# Reading a minibinder interface on a Lactiplantibacillus minor capsid protein

The starting design is an 84-residue helical minibinder that lies against a minor capsid protein from Lactiplantibacillus, mainly through its fourth helix. All structures and binding outcomes here are computed predictions, not measurements.

Target sequence: MVASLQTTTDILESIYDAIKAFPAGLDPAIPFYASYPETGESMGLEHMAGEQIGSMDMLGNTERTLTYEITYKTQANGISVLNQFATYIASAFDELVSANDSYEINDKPTVTLPIYQGSDDNWNYFSIDINVNIITPY

Starting design: SKSFEEAKEELKKWFKKLGSEYALEKFEKVVEKYRGSDELLEFMEKYIEKFEKLEEEGGDIFDFFKVLIKVLRELRKLEKKLSQ

Predicted structure:
């Protein structure tokens, strides 16, 4: 019993819109993809597999927590940039609404501290996870 | 009450003031397609009022970006409604 593709995609688009709207947090020259980072310095946003199922009410409305991840591929230290994103997202997402009525935001998202994921050649990979708490109707 | 073109220019000024070329681009595409729509005019007046109230109250930059994110989400919802 997992959230629909319609729901998971709409939330991804919501996070993408929020990131793209926040110019102070991104160098405009850094490409940002709705996928894993590409060639060169870039960022990516992905829906992570698995979800946490919370309580269900008497009408079948179900609390769920979905996880999204921003990965930053850079030759430098990406912690500061991702901290700005984490702060912004934690401050901004409690007023988001579904664009397609497939879910409601139930609670403020949580965002992890940046994590160094590793390196490949001269590229360092850093990430934050964004946990979005929603209610899906029966 | 504002004309459609006056509301359009006023809301664009807010996107420019916030430095969001992304919001400006998304907004202009919807305006080009649905120019003159009563629903779009009502949308624009609503969010102009929200930005003005926030400025009067002394909101910080994150408060403005909260409204901007809501604008983007509601604009996408409105566009889907208008396309049907």
């Amino acid at each position: 019993m997992v959230a629909s593709l319609q729901t998971t995609t709409d939330i991804l688009e919501s996070i993408y819109d929020a990131i793209k709207a926040f110019p102070a947090g991104l160098d405009p020259a850094i490409p940002f993809y709705a996928s894993y980072p590409e060639t060169g310095e870039s960022m990516g946003l992905e829906h992570m597999a698995g979800e946490q199922i919370g309580s269900m009410d008497m009408l079948g409305n179900t609390e769920r927590t979905l996880t999204y991840e921003i990965t930053y591929k850079t030759q430098a230290n990406g912690i500061s940039v991702l901290n700005q994103f984490a702060t912004y997202i934690a401050s901004a997402f409690d007023e988001l609404v579904s664009a397609n009525d497939s879910y409601e935001i139930n609670d403020k998202p949580t965002v992890t501290l940046p994590i160094y994921q590793g390196s490949d050649d001269n590229w360092n990979y850093f990430s934050i996870d964004i946990n979005v708490n929603i209610i899906t109707p029966y | 009450s504002k004309s459609f073109e006056e509301a359009k220019e006023e809301l664009k000024k807010w996107f420019k003031k916030l430095g969001s070329e992304y919001a400006l681009e998304k907004f202009e595409k919807v305006v080009e397609k649905y120019r003159g729509s009563d629903e779009l005019l009502e949308f624009m007046e609503k969010y102009i009022e929200k930005f003005e109230k926030l400025e009067e109250e002394g909101g910080d930059i994150f408060d403005f970006f909260k409204v901007l994110i809501k604008v983007l989400r509601e604009l996408r919802k409105l566009e889907k409604k208008l396309s049907q």

The binder's Phe62, Phe65 and Ile69 cover a largely hydrophobic patch formed by target Ala18, Phe22, Pro23 and Tyr88. Farther along helix 4, its Arg73, Arg76 and Lys77 meet the acidic target residues Asp10, Glu13, Asp17 and Asp101. From helix 2, binder Tyr22 hydrogen-bonds to target Asp17.

Each step makes mutations in the parent sequence, the best design up to that point, and is judged against it.

## Step 1: Phe62Tyr

Binder Phe62, in helix 4, rests against target Phe22 and Tyr88. What does adding a hydroxyl do?

Result: The variant ranks far lower, with no reliable placement on the target, and is dropped. The hydroxyl may be hard to accommodate among these aromatic rings.

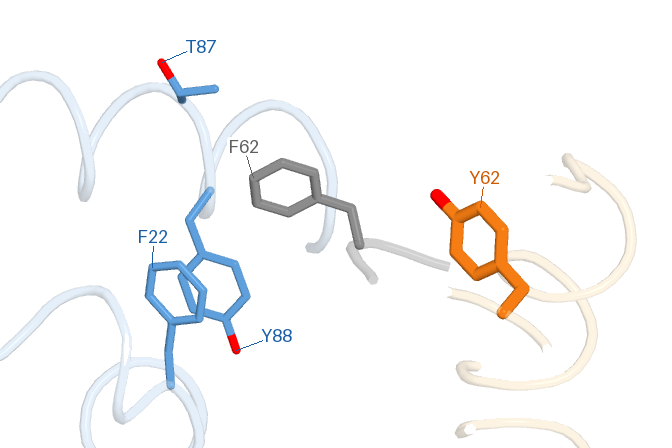
Phe62Tyr, overlaid on the earlier pose, near target Phe22, Thr87 and Tyr88, with the old side chain gray, the new one orange and target residues blue. These views use one predicted model apiece and draw its polar contacts as dashes; the discussion ignores those that don't recur across predictions.

## Step 2: Gly19Trp, Ile69Tyr, Arg73Leu

The binder's loop residue Gly19 grazes target Pro23, and Ile69 touches target Ala18 and Tyr88. Arg73 forms salt bridges with target Asp10 and Asp17. How does this more hydrophobic set fare?

Result: It is far inferior by the score, its binding mode is uncertain, and it is discarded. Crowding and lost charge pairing are both plausible, but cannot be separated.

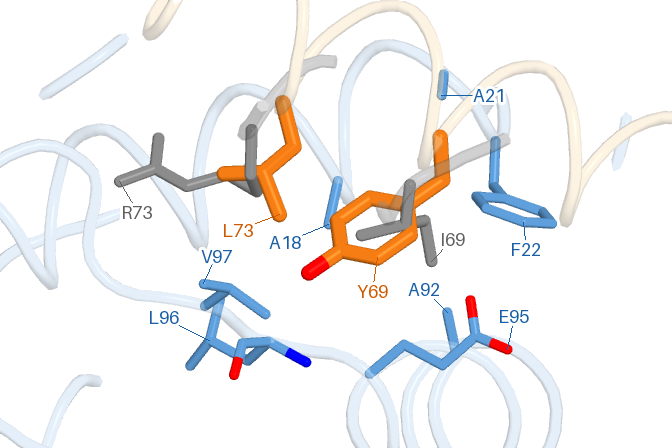
Arg73Leu and Ile69Tyr near target Ala18, Ala21, Ala92, Leu96 and Val97.

## Step 3: Leu72Ile

Binder Leu72, in helix 4, lies against target Asp17. Does moving its branch point matter?

Result: The modelled interface improves, and this becomes the parent sequence. Ile72 still touches Asp17. Elsewhere, binder Ser20 gains a hydrogen bond to the backbone of target Ala21, binder Tyr22 reaches that same alanine, and Ile69 meets target Phe93. The new shape may let the surrounding surfaces settle closer.

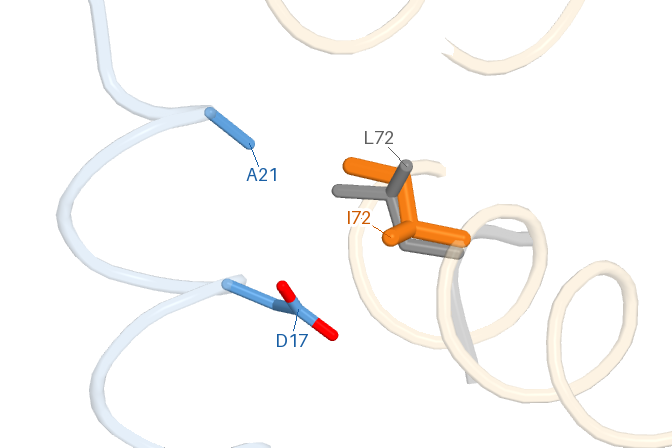
Leu72Ile beside target Asp17 and Ala21.

## Step 4: Gly19Glu, Phe65His, Arg73Glu

Binder Gly19 skims target Pro23, while Phe65 covers target Phe22 and Pro23. Arg73 now pairs with target Asp10, Glu13 and Asp17 and hydrogen-bonds to Ser14 and the Val97 backbone. What follows from these substitutions?

Result: The predicted effect is strongly negative, no dependable pose emerges, and the parent stays. Glutamate at 73 would face like charges, though the other mutations may contribute.

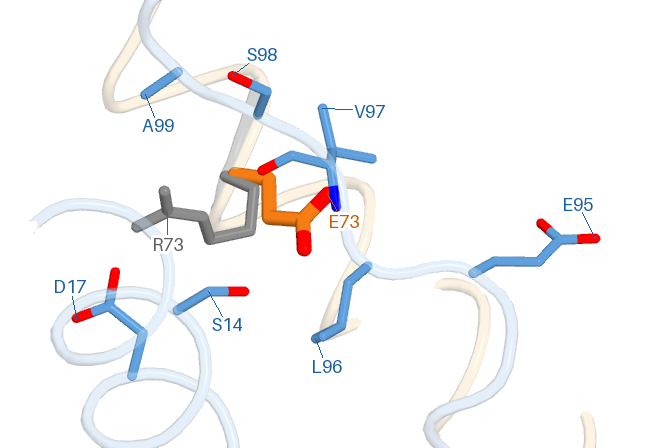
Arg73Glu, overlaid on the earlier pose, near target Ser14, Asp17 and Val97.

## Step 5: Lys80Arg

Near the end of helix 4, binder Lys80 only brushes target Asp10 and Ala99. Does another positive side chain behave differently?

Result: The variant ranks higher and is carried forward. Arg80 lies against target Asn100, so its longer reach and flat guanidinium group probably suit this target loop.

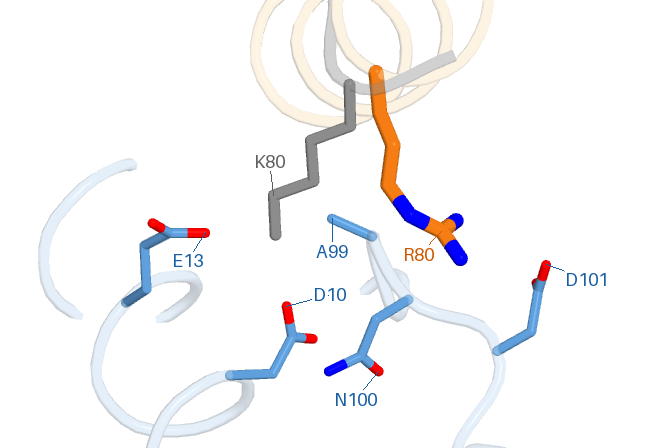
Lys80Arg near target Asp10, Glu13, Ala99, Asn100 and Asp101.

## Step 6: Tyr22Gln, Phe65Gln, Lys77Leu

Binder Tyr22 hydrogen-bonds to target Asp17 and touches Lys20 and Ala21. Phe65 meets target Phe22, and Lys77 contacts target Ala99 and pairs with Asp101. What happens when all three change?

Result: The design ranks much lower, cannot be placed with confidence, and is set aside. Losing aromatic surface along with a salt bridge is a likely cause.

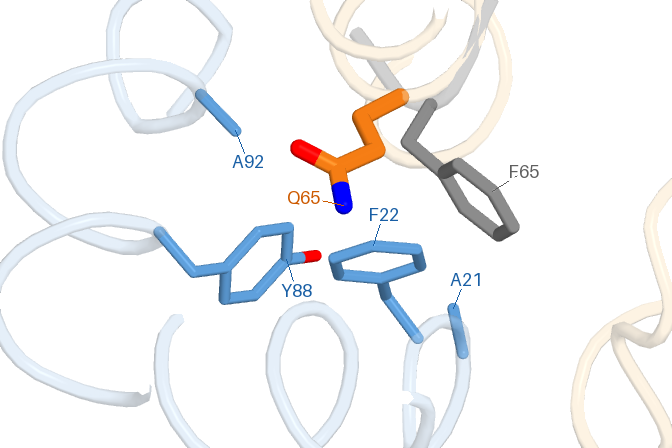
Phe65Gln, overlaid on the earlier pose, near target Ala21, Phe22, Tyr88 and Ala92.

## Step 7: Phe62Ala

Binder Phe62 now sits against target Tyr88 and Ser91. What if it shrinks to a methyl group?

Result: The modelled interface deteriorates sharply, so the parent stands. Ala62 makes no lasting contact and the binder shifts: Lys66 leaves target Ala92 and Asp94, and Ile69 also leaves Ala92. Together with step 1, this suggests that a plain aromatic ring anchors this end of the helix.

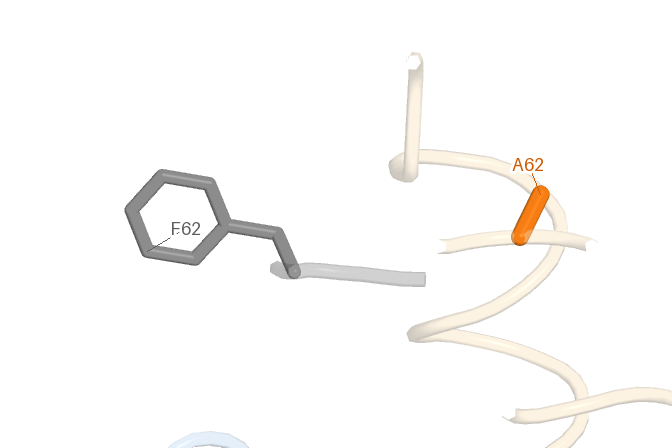
Phe62Ala, with the old binder overlaid on the new pose and no target residue near enough to draw.

## Step 8: Phe65Tyr, Ile72Phe, Lys77Thr

Binder Phe65 touches target Phe22, Ile72 touches target Asp17 and Ala21, and Lys77 pairs with target Asp101. How does this combination compare?

Result: Far inferior by the score and lacking a trustworthy pose, it is not kept. Extra bulk at 65 or 72 could be responsible, as could the missing charge at 77.

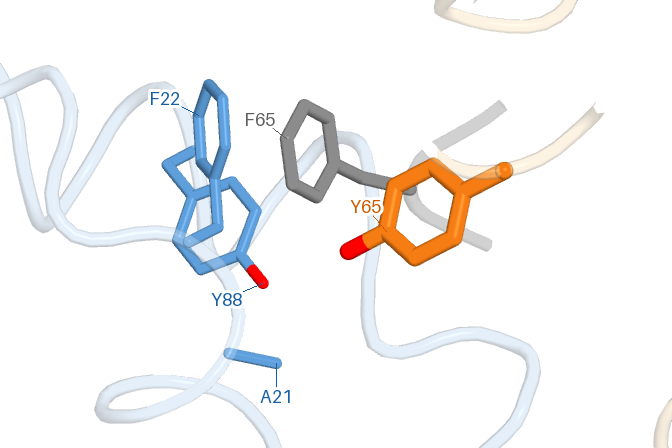
Phe65Tyr, overlaid on the earlier pose, near target Ala21, Phe22 and Tyr88.

## Step 9: Phe65Tyr, Lys66His, Leu68Lys

Along helix 4, Phe65 contacts target Phe22, Lys66 touches target Ala92 and pairs with Asp94, and Leu68 meets target Ala21. What does replacing these neighbors do?

Result: The predicted effect is heavily negative, the docking is uncertain, and the parent remains. The set probably weakens a salt bridge while bringing polar groups onto nonpolar surface.

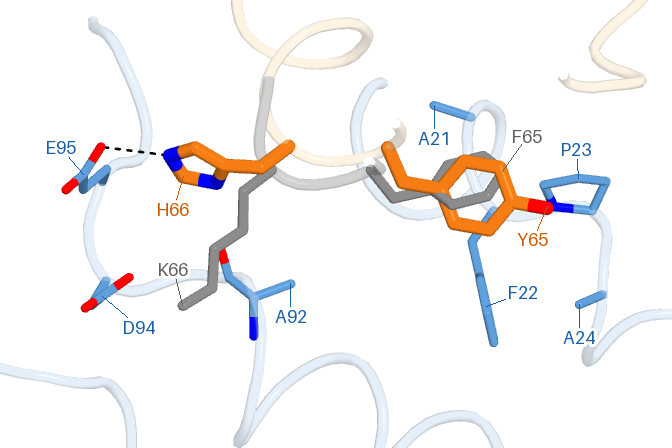
Lys66His and Phe65Tyr near target Ala21, Phe22, Ala92 and Asp94.

## Step 10: Glu10Arg

Binder Glu10, in helix 1, has no persistent contact with the target. Does reversing its charge register?

Result: The ranking is essentially unchanged, and the mutation is not adopted. Arg10 also stays clear of the target. Binder Arg80 gains a salt bridge to target Asp101, while Lys66 lies less closely against target Asp94.

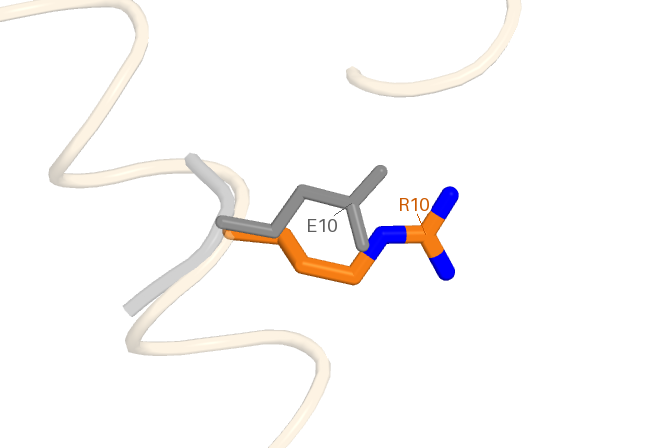
Glu10Arg, with no target residue near enough to draw.

## Step 11: Ile69Trp

Binder Ile69 nestles among target Ala18, Tyr88, Ala92 and Phe93. What does a larger hydrophobic side chain do here?

Result: The variant ranks far lower, has no convincing pose, and is dropped. The indole ring is probably too big for the space between these target helices.

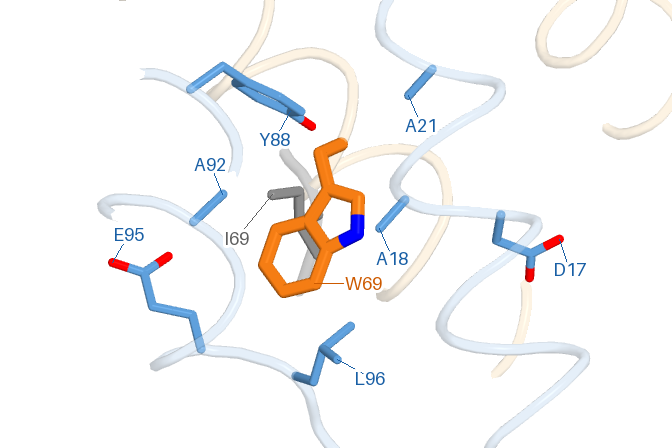
Ile69Trp near target Ala18, Ala21, Tyr88, Ala92 and Leu96.

## Step 12: Phe65Tyr, Lys66Met, Arg76Tyr

Binder Phe65 touches target Phe22. Lys66 pairs with target Asp94, and Arg76 with target Glu13 and Asp17. How does an uncharged trio perform?

Result: The modelled interface deteriorates greatly, and the parent is retained. Tyr65 contacts target Phe22 and Pro23, and Met66 touches target Ser91, Ala92 and Glu95, but Tyr76 only grazes target Asp17 and Ala99. Binder Arg73 gains a hydrogen bond to target Ser14 yet loses its pairing with Glu13. The lost salt bridges seem the likeliest cause, though no mutation is isolated.

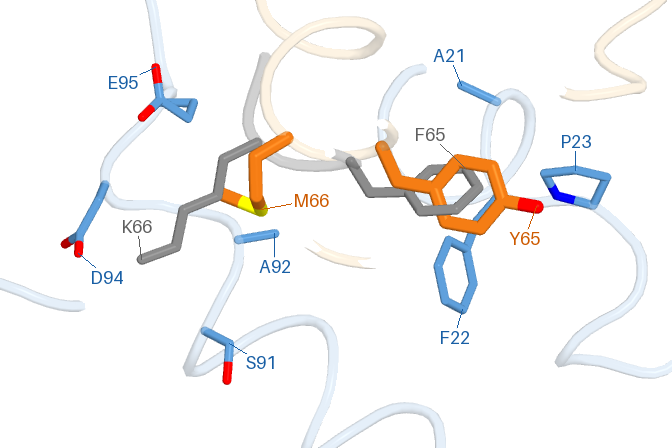
Lys66Met and Phe65Tyr near target Phe22, Pro23, Ser91, Ala92, Asp94 and Glu95.

## Step 13: Lys66Tyr

Binder Lys66 lies along target Ala92 and forms a salt bridge with Asp94. What does tyrosine do in its place?

Result: The variant is much inferior by the score and goes no further. Tyr66 touches and hydrogen-bonds to target Glu95, binder Glu74 reaches target Val97, and Arg80 pairs with target Asp101. However, the Asp94 bridge disappears, binder Ser20 and Tyr22 lose target Ala21, and Phe62 loses target Ser91. A flexible, positive side chain apparently seats the binder better.

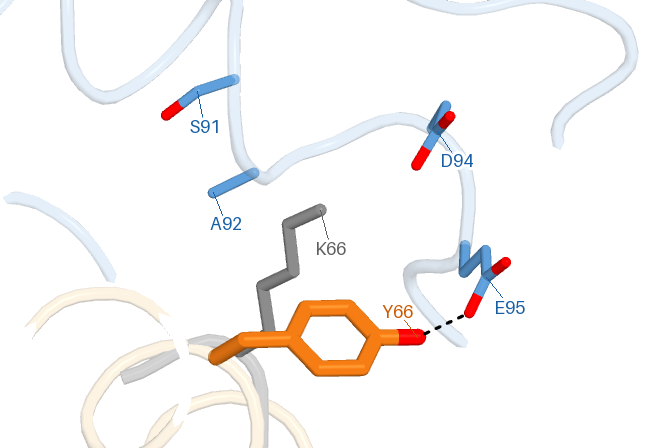
Lys66Tyr near target Ser91, Ala92, Asp94 and Glu95.

## Step 14: Phe62Tyr, Phe65Ser, Leu68Ala

Binder Phe62 contacts target Tyr88 and Ser91, Phe65 contacts target Phe22, and Leu68 contacts target Ala21. What comes of reshaping this cluster?

Result: It ranks far lower, without a credible pose, and is discarded. Phe62Tyr alone had a similar effect on the starting design, and the smaller side chains probably remove further nonpolar contact.

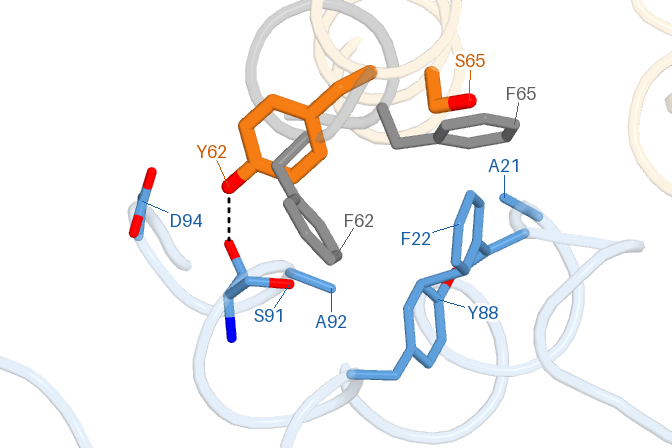
Phe62Tyr and Phe65Ser near target Ala21, Phe22, Tyr88 and Ser91.

## Step 15: Glu10Arg, Gly59Ala, Glu74Tyr

Binder Glu10 and the loop residue Gly59 make no regular target contact, while Glu74, in helix 4, just reaches target Val97. What do these three mutations do together?

Result: The predicted effect is positive, and all three enter the parent sequence. Tyr74 rests on Val97, while Arg10 and Ala59 remain off the interface. Binder Phe62 gains target Thr87 and Arg73 hydrogen-bonds to target Ser14, though Lys66 lies less closely against target Asp94. Glu10Arg alone was neutral, so a ring covering the valine is a plausible explanation, but a role for Ala59 or the combination cannot be excluded.

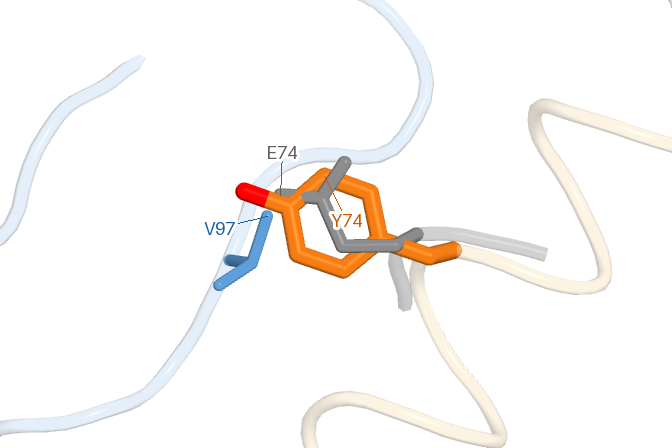
Glu74Tyr beside target Val97.

## Step 16: Leu24Val

Binder Leu24, in helix 2, does not consistently touch the target. Does shortening it have any effect?

Result: The variant ranks lower and is left behind. Val24 makes no lasting contact either, so the contacts do not explain this. Valine's weaker helix preference might play a part.

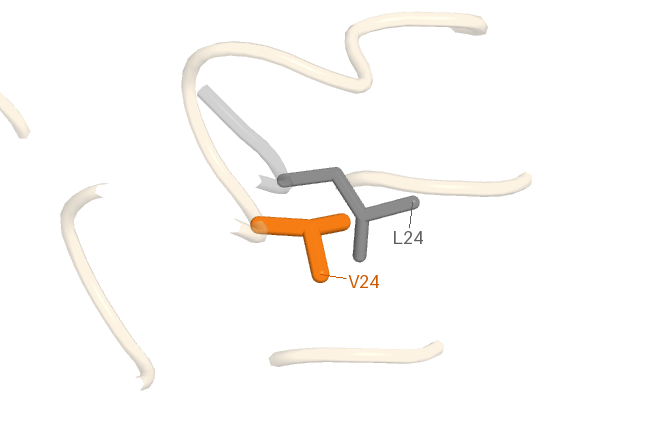
Leu24Val, with no target residue near enough to draw.

## Step 17: Glu52Asp

Binder Glu52, in helix 3, also sits outside the interface. What does a shorter acid change?

Result: The two designs are about level, and the parent stays. Asp52 remains away from the target. Binder Phe62 gains target Ala92, and Lys66 and Lys70 gain contacts with target Asp94. Meanwhile, Ile69 loses target Tyr88 and Arg73 loses its hydrogen bond to target Ser14. These shifts appear to cancel.

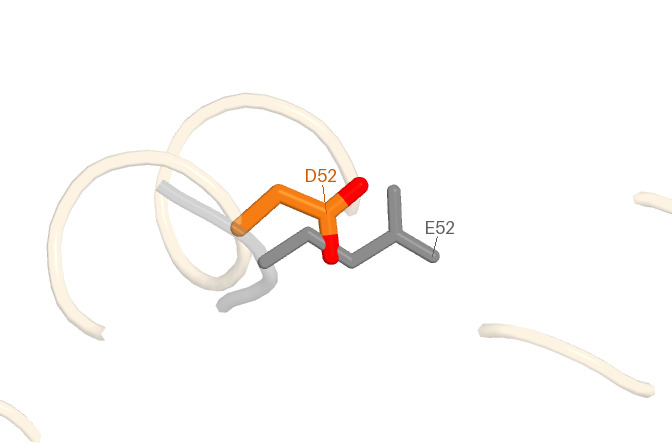
Glu52Asp, with no target residue near enough to draw.

## Step 18: Lys77Gly

Binder Lys77 lies across target Ala99 and pairs with Asp101. What happens without its side chain?

Result: The predicted effect is strongly negative, and the mutation is not kept. Gly77 has no stable target contact. The lost salt bridge and packing probably matter, and glycine may also loosen the helix.

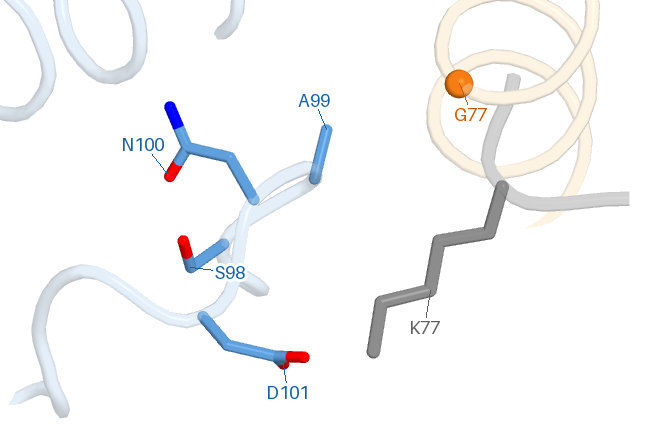
Lys77Gly near target Ser98, Ala99, Asn100 and Asp101.

## Step 19: Ile69Phe

Binder Ile69 now touches target Ala18, Tyr88, Ala92 and Leu96. How does a phenyl ring fare there?

Result: Ranking far lower and with no dependable placement, the variant is dropped. Like the tryptophan variant and the set containing tyrosine here, it suggests a pocket too tight for aromatic rings.

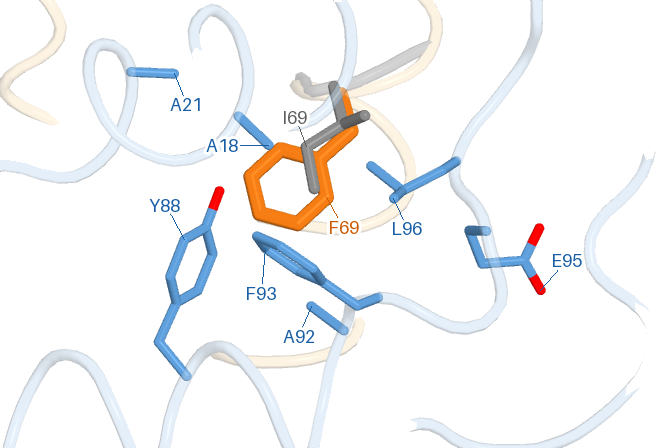
Ile69Phe, overlaid on the earlier pose, near target Ala18, Tyr88, Ala92, Phe93 and Leu96.

## The final design

The best design is the one from step 15, carrying Glu10Arg, Gly59Ala, Leu72Ile, Glu74Tyr and Lys80Arg. It ranks far higher than the start, and its interface is predicted with confidence.

Final sequence: SKSFEEAKERLKKWFKKLGSEYALEKFEKVVEKYRGSDELLEFMEKYIEKFEKLEEEGADIFDFFKVLIKVIRYLRKLERKLSQ

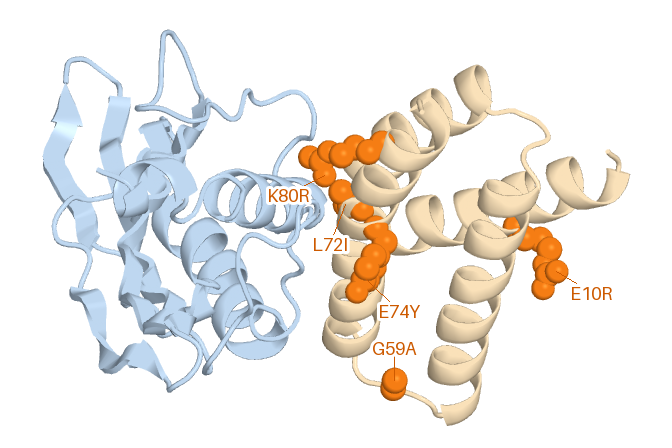
The final complex, with the target pale blue, the binder pale orange and side chains that differ from the start as orange spheres.

## What this target wants from a binder

The predictions favor a helix with a closely fitted hydrophobic stretch followed by a positively charged one. In the hydrophobic stretch, they favor phenylalanine at binder position 62, against target Phe22 and Tyr88, and compact isoleucines at 69 and 72. Binder Phe65, Leu68 and Tyr22 complete the cover around target Ala21 and Phe22, although they were changed only in combinations.

For the target's acids, the predictions favor long, positive side chains: binder Lys66 for Asp94, Arg73 and Arg76 for the cluster of Asp10, Glu13 and Asp17, and Lys77 for Asp101. The evidence is most direct at 66 and 77, which were mutated singly. At the edge, binder Arg80 suits the target loop around Ala99 and Asn100, and Tyr74 may help by covering target Val97.

The predictions argue against shrinking the ring at binder position 62 or giving it a hydroxyl, putting an aromatic ring at 69, and giving up the positive charges that pair with these acids, even in exchange for new contacts.